The target is a bacterial DNA-binding transcriptional regulator of the ArsR family.

Target sequence: MELLEYHAKALKELGHPARLAVYKRLSKAGYQGLPVGSLQKELGIPGSTLSHHLSALMAAGLVKQQRDGRTLFCIAQYDRFDALVAYLQDQCCADEQ

Starting antibody Fv, with each chain numbered sequentially: VH: QVQLQESGPGLVKPSETLSLTCTVSGFSYKHYNDHWVRQAPGKGLEWLGVIDYRGTAYYNTPFTSRLTISVDTSKNQFSLKLSSVTAADTAVYYCARTYGGYFAHWGQGTLVTVSS VL: EIVLTQSPDFQSVTPKEKVTITCRASQSVFEQLHWYQQKPDQSPKLLIKHASLLASGIPSRFSGSGSGTDFTLTINSLEAEDAATYYCQQDVMIEPTFGQGTKLEIK

Structure prediction before any mutation:
Amino acid sequence: MELLEYHAKALKELGHPARLAVYKRLSKAGYQGLPVGSLQKELGIPGSTLSHHLSALMAAGLVKQQRDGRTLFCIAQYDRFDALVAYLQDQCCADEQ
Amino acid sequence: QVQLQESGPGLVKPSETLSLTCTVSGFSYKHYNDHWVRQAPGKGLEWLGVIDYRGTAYYNTPFTSRLTISVDTSKNQFSLKLSSVTAADTAVYYCARTYGGYFAHWGQGTLVTVSS
Amino acid sequence: EIVLTQSPDFQSVTPKEKVTITCRASQSVFEQLHWYQQKPDQSPKLLIKHASLLASGIPSRFSGSGSGTDFTLTINSLEAEDAATYYCQQDVMIEPTFGQGTKLEIK
């Protein structure tokens, strides 16, 4: 996978309203994250639908999970997001000189 | 670029606390994660834990009772304390930094021997 | 916990041959699998990120492939300097895990 495709994948997955809402809610939770069940309840998304969205976000590196006993927490990955933003900003306006 | 350098004593007595510091220099993104990874002689890589720039730490399960990782942003340093060490804790200790989940930057490693 | 199992543990190889190392994950890691090279008495060095992206400065004879649970590192034409231990690592969980390592030696 080329670097362009890697970042394009993140944009593709965030470009879906439900996945954007999931990412934004997890971003608000911070480094503690949220249990999958709490996220499902707050967003009003069916369990299987949320599972598909989480898998897409995880495949793009935007979300990671941590198990604490029987509870599975989802955590937004800010370093992945910063890498995407840096990629988009790189060489901005370089041809103007 | 980012450079990491481990420092600390190379010899620690059993039952005492192993204490290491990693000094970070060079350019860094705002949202980074700093890790300790060790490697016993002739063995593979073992992840110990991570701390972010805010001081939130996560530890590998076997180490949760003995391990503390901390950060001092004023000195661009993060630290490891591993209490109640035994010979099984003899290893090369690496500090490392991740962006996006892979270990892009590693220190040179420092050998710590636990011996009477 | 996600367990990464590498094969083989050890391989004695001849220069210029094609070498294949595998990594199998106990559950899907998507494409969030990275490879490292560690030469004797050196720190690990990032080789391949996200299953198939060569890291900066890595020779094109190295390549990676796979997704989900099965991944492959290929050295297309082995050089003597490629004698090292190779590790895979997943990043889908907060706790990363490494494979047990594959040691390559030159015959």

All structures and binding changes described here are computed predictions, not experimental observations.

What happens in round 1, with light-chain edits F to P at position 30 and L to F at position 53?

Result: The modelled interaction gets much weaker. Light-chain F30 starts against target S55, M58 and A59, and light-chain L53 against target M1 and E2. The variant cannot be placed reliably, so contacts cannot tell us which edit is responsible.

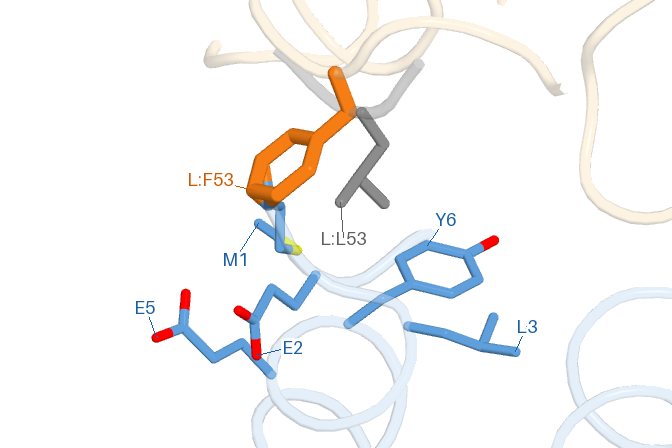
Light-chain L to F at position 53 near target M1 and E2, with the old side chain gray, the new one orange and target residues blue. Dashes in these pictures mark polar contacts in a single prediction; some don't hold up in repeat predictions, and the text doesn't count them.

What about light-chain V to P at position 92?

Result: The predicted effect is strongly negative, and the starting design remains the baseline. The valine forms a backbone-to-backbone hydrogen bond with target Q65, while the variant's binding mode is uncertain. Proline lacks an amide hydrogen and restricts the backbone, which may disrupt that pairing.

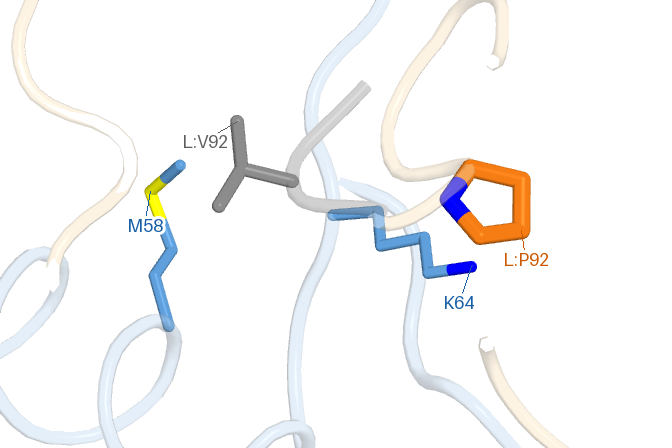
Light-chain V to P at position 92, overlaid on the baseline pose beside target M58 and K64.

How does heavy-chain H to R at position 31 fare?

Result: It outperforms the start in silico and becomes the baseline. This CDR-H1 residue still rests against target Y78, but its hydrogen bonding to target D82 gives way to a salt bridge. Arginine's dependable positive charge probably suits that acidic helix residue. Heavy-chain D52 also gains a hydrogen bond to target Y78, heavy-chain Y53 meets the same ring, and light-chain Q32 bonds to the backbone of target A59.

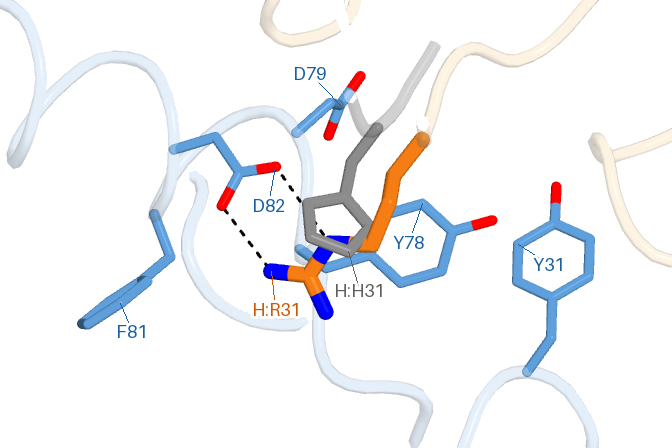
Heavy-chain H to R at position 31, with target Y78 and D82.

What if we combine heavy-chain N to L at position 33 with light-chain V to L at position 92?

Result: The modelled interaction gets stronger, and both edits carry forward. The heavy-chain residue trades a hydrogen bond to target Y31 for packing against target Y31 and D79. The light-chain residue trades its backbone bond with target Q65 for contact with target M58, which light-chain F30 releases. Nonpolar surface plausibly suits the tyrosine ring and the methionine, though neither edit can be credited alone.

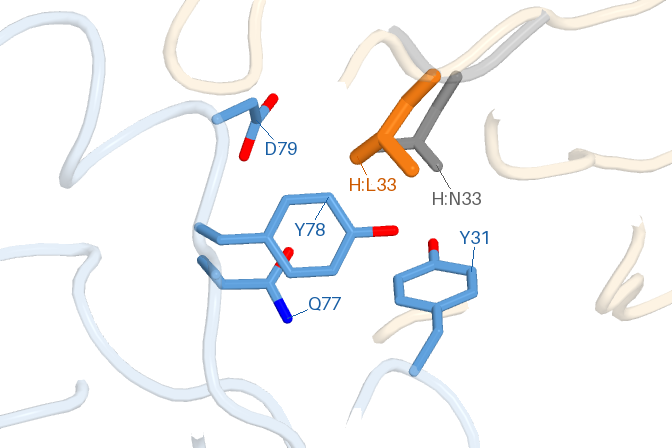
Heavy-chain N to L at position 33, with target Y31 and D79.

What follows from light-chain F to G at position 30 and L back to V at position 92?

Result: The pair underperforms the baseline in silico. Glycine gives up the ring's contacts with target S55 and A59, while valine leaves target M58 and only grazes target K64. Light-chain I94 also loses its backbone bond to target Q65. Reduced coverage of the helix is a likely cost.

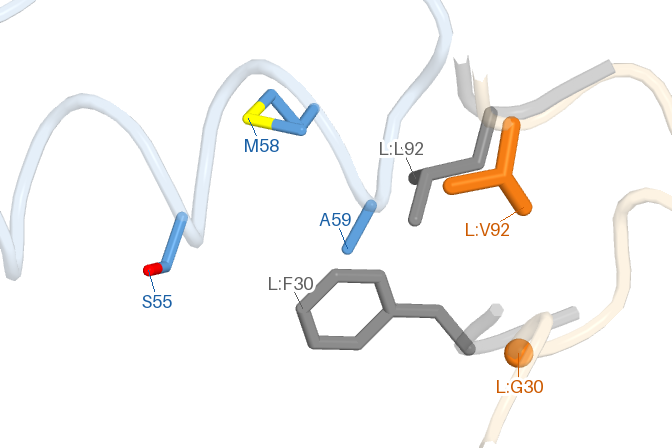
Light-chain L to V at position 92 and F to G at position 30, with target S55, M58 and A59.

In round 6, what does heavy-chain D to A at position 52 do?

Result: The predicted effect is large and negative. This CDR-H2 aspartate touches target Y31 and Y78 and hydrogen-bonds to the latter. Alanine keeps only the target Y31 contact, and heavy-chain L33, Y53 and T56 lose packing too. The aspartate may help organize the surrounding patch.

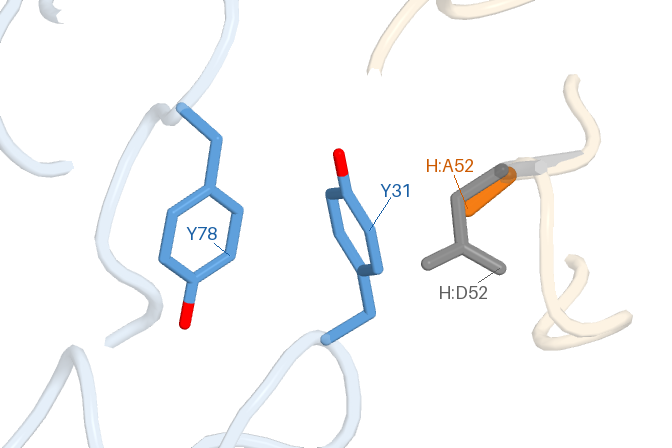
Heavy-chain D to A at position 52, with target Y31 and Y78.

And heavy-chain T to V at position 56, in the same loop?

Result: The modelled interaction is about unchanged, so threonine stays. The similarly shaped valine also lies against target Y31 and Q32, suggesting that the hydroxyl is dispensable. Heavy-chain G100 loses a backbone bond to target Y6 without evident cost.

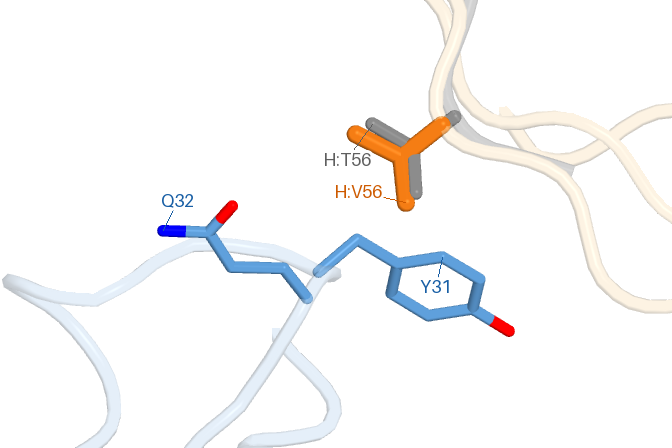
Heavy-chain T to V at position 56, with target Y31 and Q32.

What comes of heavy-chain Y to F at position 99 and G to A at position 100, plus light-chain F to Y at position 30?

Result: The predicted effect is roughly neutral, and the baseline holds. In CDR-H3, either ring contacts target A83. Alanine shifts the backbone hydrogen bond from target Y6 to D79 and touches target R80. The light-chain tyrosine keeps target A59 but loses S55, so gains and losses may cancel.

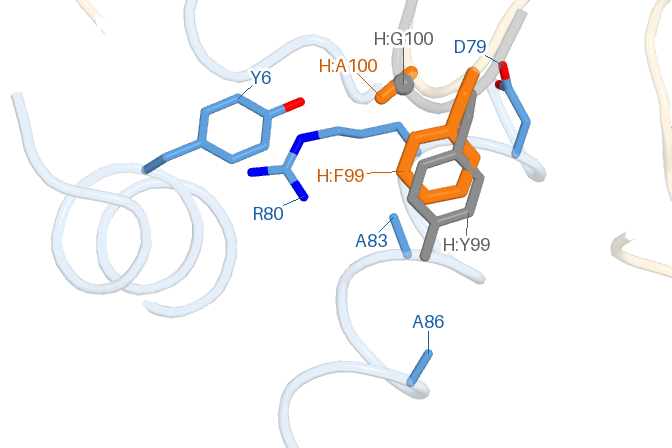
Heavy-chain G to A at position 100 and Y to F at position 99, with target D79, R80 and A83.

How does the design respond to light-chain E to D at position 31?

Result: It performs about level with the baseline in silico, and the edit is not kept. Both acids form a salt bridge with target K9, so charge may matter more than reach here.

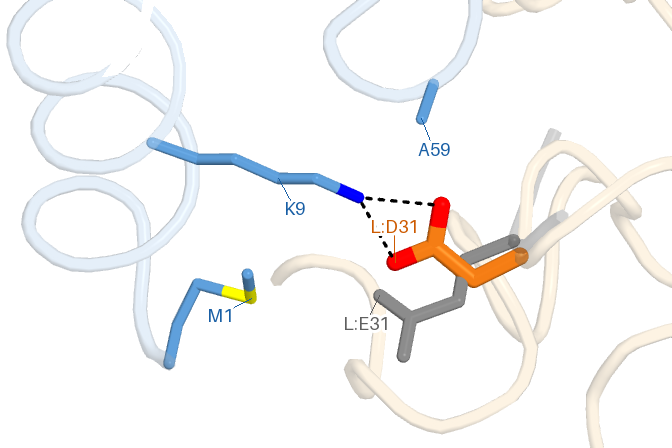
Light-chain E to D at position 31, with target K9.

What about heavy-chain G to N at position 100 with light-chain F to Y at position 30?

Result: The modelled interaction hardly moves, and neither edit is retained. Asparagine touches target Y6 and R80, and its backbone bonds to target D79 instead of Y6. The light-chain tyrosine again loses target S55. New contacts from light-chain Q32 and M93 to target M58 bring no net benefit.

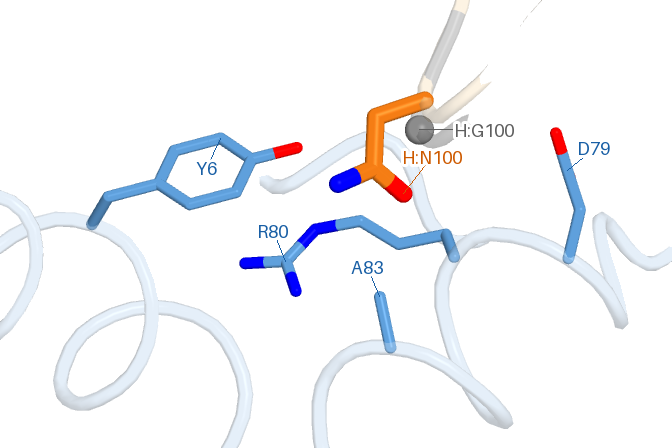
Heavy-chain G to N at position 100, with target Y6, D79 and R80.

In round 11, what do we expect from heavy-chain L to K at position 33 and light-chain Q to W at position 32?

Result: The variant underperforms by a wide margin in silico. Lysine leaves target Y31 and D79 to hydrogen-bond with target Q77 and touch Y78. Tryptophan moves a hydrogen bond from the backbone of target A59 to that of M58 and spreads over target Y6, A59, A60 and G61. Meanwhile, heavy-chain D52, T56 and Y58 lose contacts, suggesting that the added charge or bulk disturbs the fit of CDR-H2.

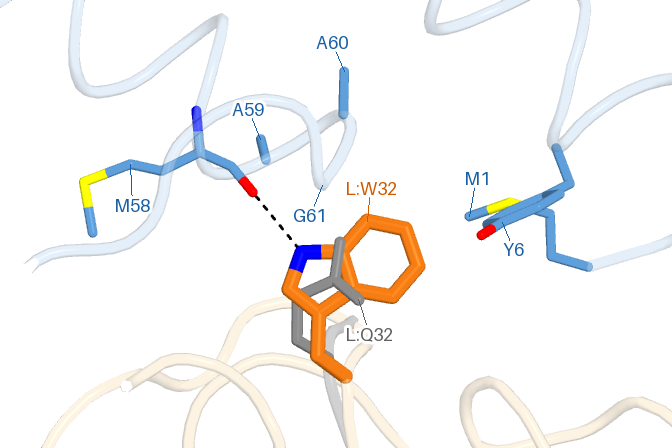
Light-chain Q to W at position 32, with target Y6 and M58 through G61.

What happens with heavy-chain G to N at position 100, alongside light-chain Q to N at position 32 and E to Q at position 95?

Result: The predicted effect is positive, and all three edits enter the baseline. Heavy-chain N100 moves its backbone bond from target Y6 to D79 and meets target R80. Light-chain N32 bonds to the backbone of target M58 as well as A59, extending glutamine's contact. Light-chain position 95 only brushes target Q66 either way. Since heavy-chain N100 is also part of a neutral pair, light-chain N32 is a plausible contributor, but it is not isolated.

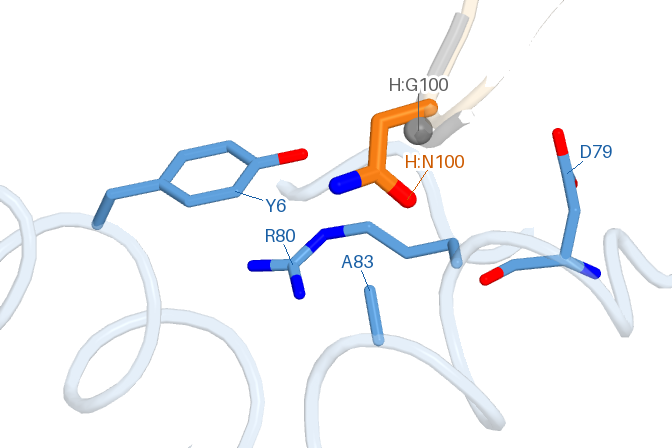
Heavy-chain G to N at position 100, near target D79, R80 and A83.

How about heavy-chain D to N at position 52, with light-chain F to G at position 30 and N back to Q at position 32?

Result: The modelled interaction gets far weaker. Heavy-chain N52 preserves the contact with target Y31 and the bond to target Y78. However, glycine loses target A59, glutamine drops the backbone bonds to target M58 and A59, and light-chain D91 loses its salt bridge to target K64. The visible losses are on the light-chain side, although removing the heavy-chain charge could also matter.

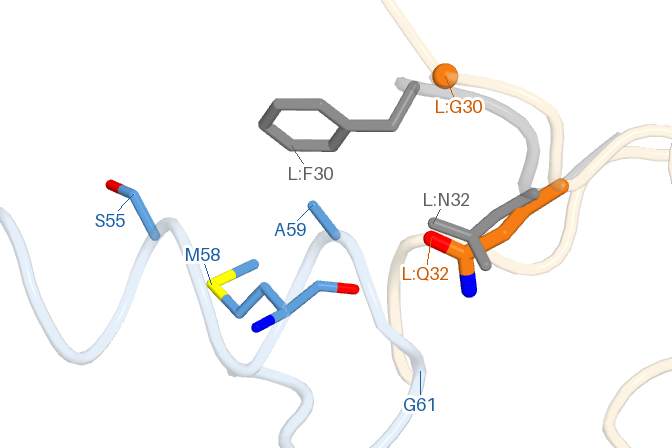
Light-chain N to Q at position 32 and F to G at position 30, with target M58, A59 and G61.

What if heavy-chain D to I at position 52 accompanies light-chain I to L at position 94?

Result: The predicted effect is strongly negative. Heavy-chain I52 still touches target Y31, but its side chain cannot hydrogen-bond to target Y78. Light-chain L94 keeps its contacts with target Q65 and Q66 while losing target Y31, K64 and I75. Heavy-chain L33, T56 and Y58 also stop packing against target Y31. Lost polarity and altered branching may both contribute.

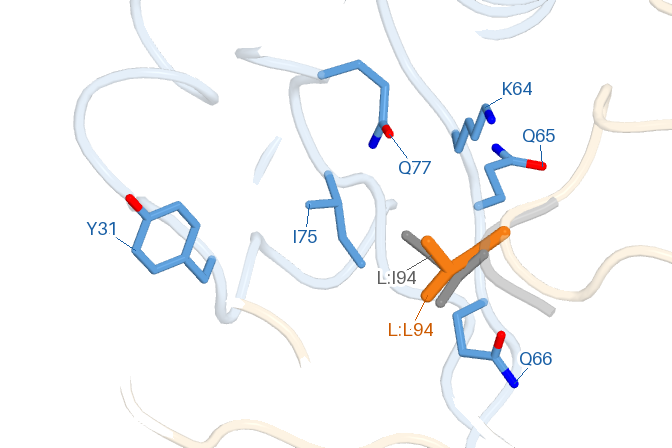
Light-chain I to L at position 94, with target Y31, K64, Q66 and I75.

What does heavy-chain R to Y at position 31 do?

Result: It underperforms in silico, so arginine stays. Tyrosine lies against target Y78, D79 and D82 but cannot form the salt bridge. The contacts of heavy-chain D52 and Y53 with target Y78 also disappear. As with histidine, a ring seems less suited here than a long, charged side chain.

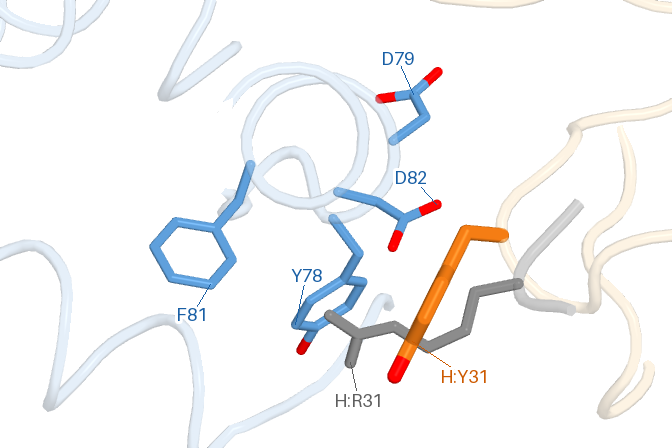
Heavy-chain R to Y at position 31, with target Y78, D79 and D82.

The best design is the round 12 baseline, which far outperforms the start in silico. It carries heavy-chain R31, L33 and N100, and light-chain N32, L92 and Q95.

Its sequence: VH: QVQLQESGPGLVKPSETLSLTCTVSGFSYKRYLDHWVRQAPGKGLEWLGVIDYRGTAYYNTPFTSRLTISVDTSKNQFSLKLSSVTAADTAVYYCARTYNGYFAHWGQGTLVTVSS VL: EIVLTQSPDFQSVTPKEKVTITCRASQSVFENLHWYQQKPDQSPKLLIKHASLLASGIPSRFSGSGSGTDFTLTINSLEAEDAATYYCQQDLMIQPTFGQGTKLEIK

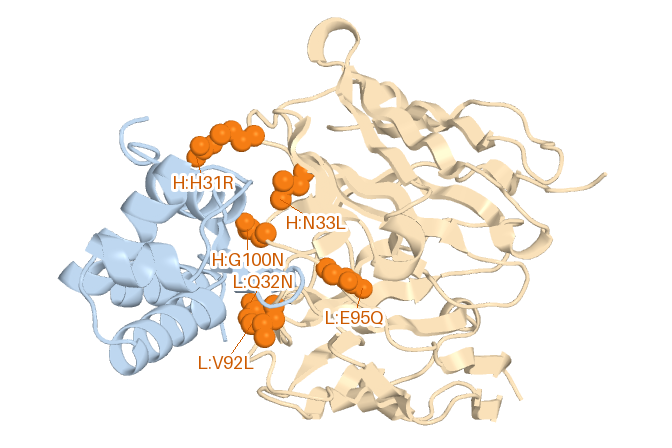
The final complex, with the target pale blue, the binder pale orange and side chains that differ from the start as orange spheres.

So what does this target want from a binder? On the heavy-chain side, the predictions favor arginine at position 31 facing target D82, and aspartate at position 52 hydrogen-bonding to target Y78. Single edits support both preferences.

Less certainly, because the evidence comes from combined edits, they favor leucine at heavy-chain position 33 and isoleucine at light-chain position 94 around target Y31. At target M58 and A59, they favor nonpolar packing from light-chain F30 and L92, with the short amide of light-chain N32 bonding to the backbone. Similar side chains appear tolerated at heavy-chain positions 56 and 99, as does either acid at light-chain position 31.

The predictions discourage removing the polar group at heavy-chain position 52 and placing proline at light-chain position 92. They also disfavor the combinations that put glycine or proline at light-chain position 30, or heavy-chain K33 together with light-chain W32.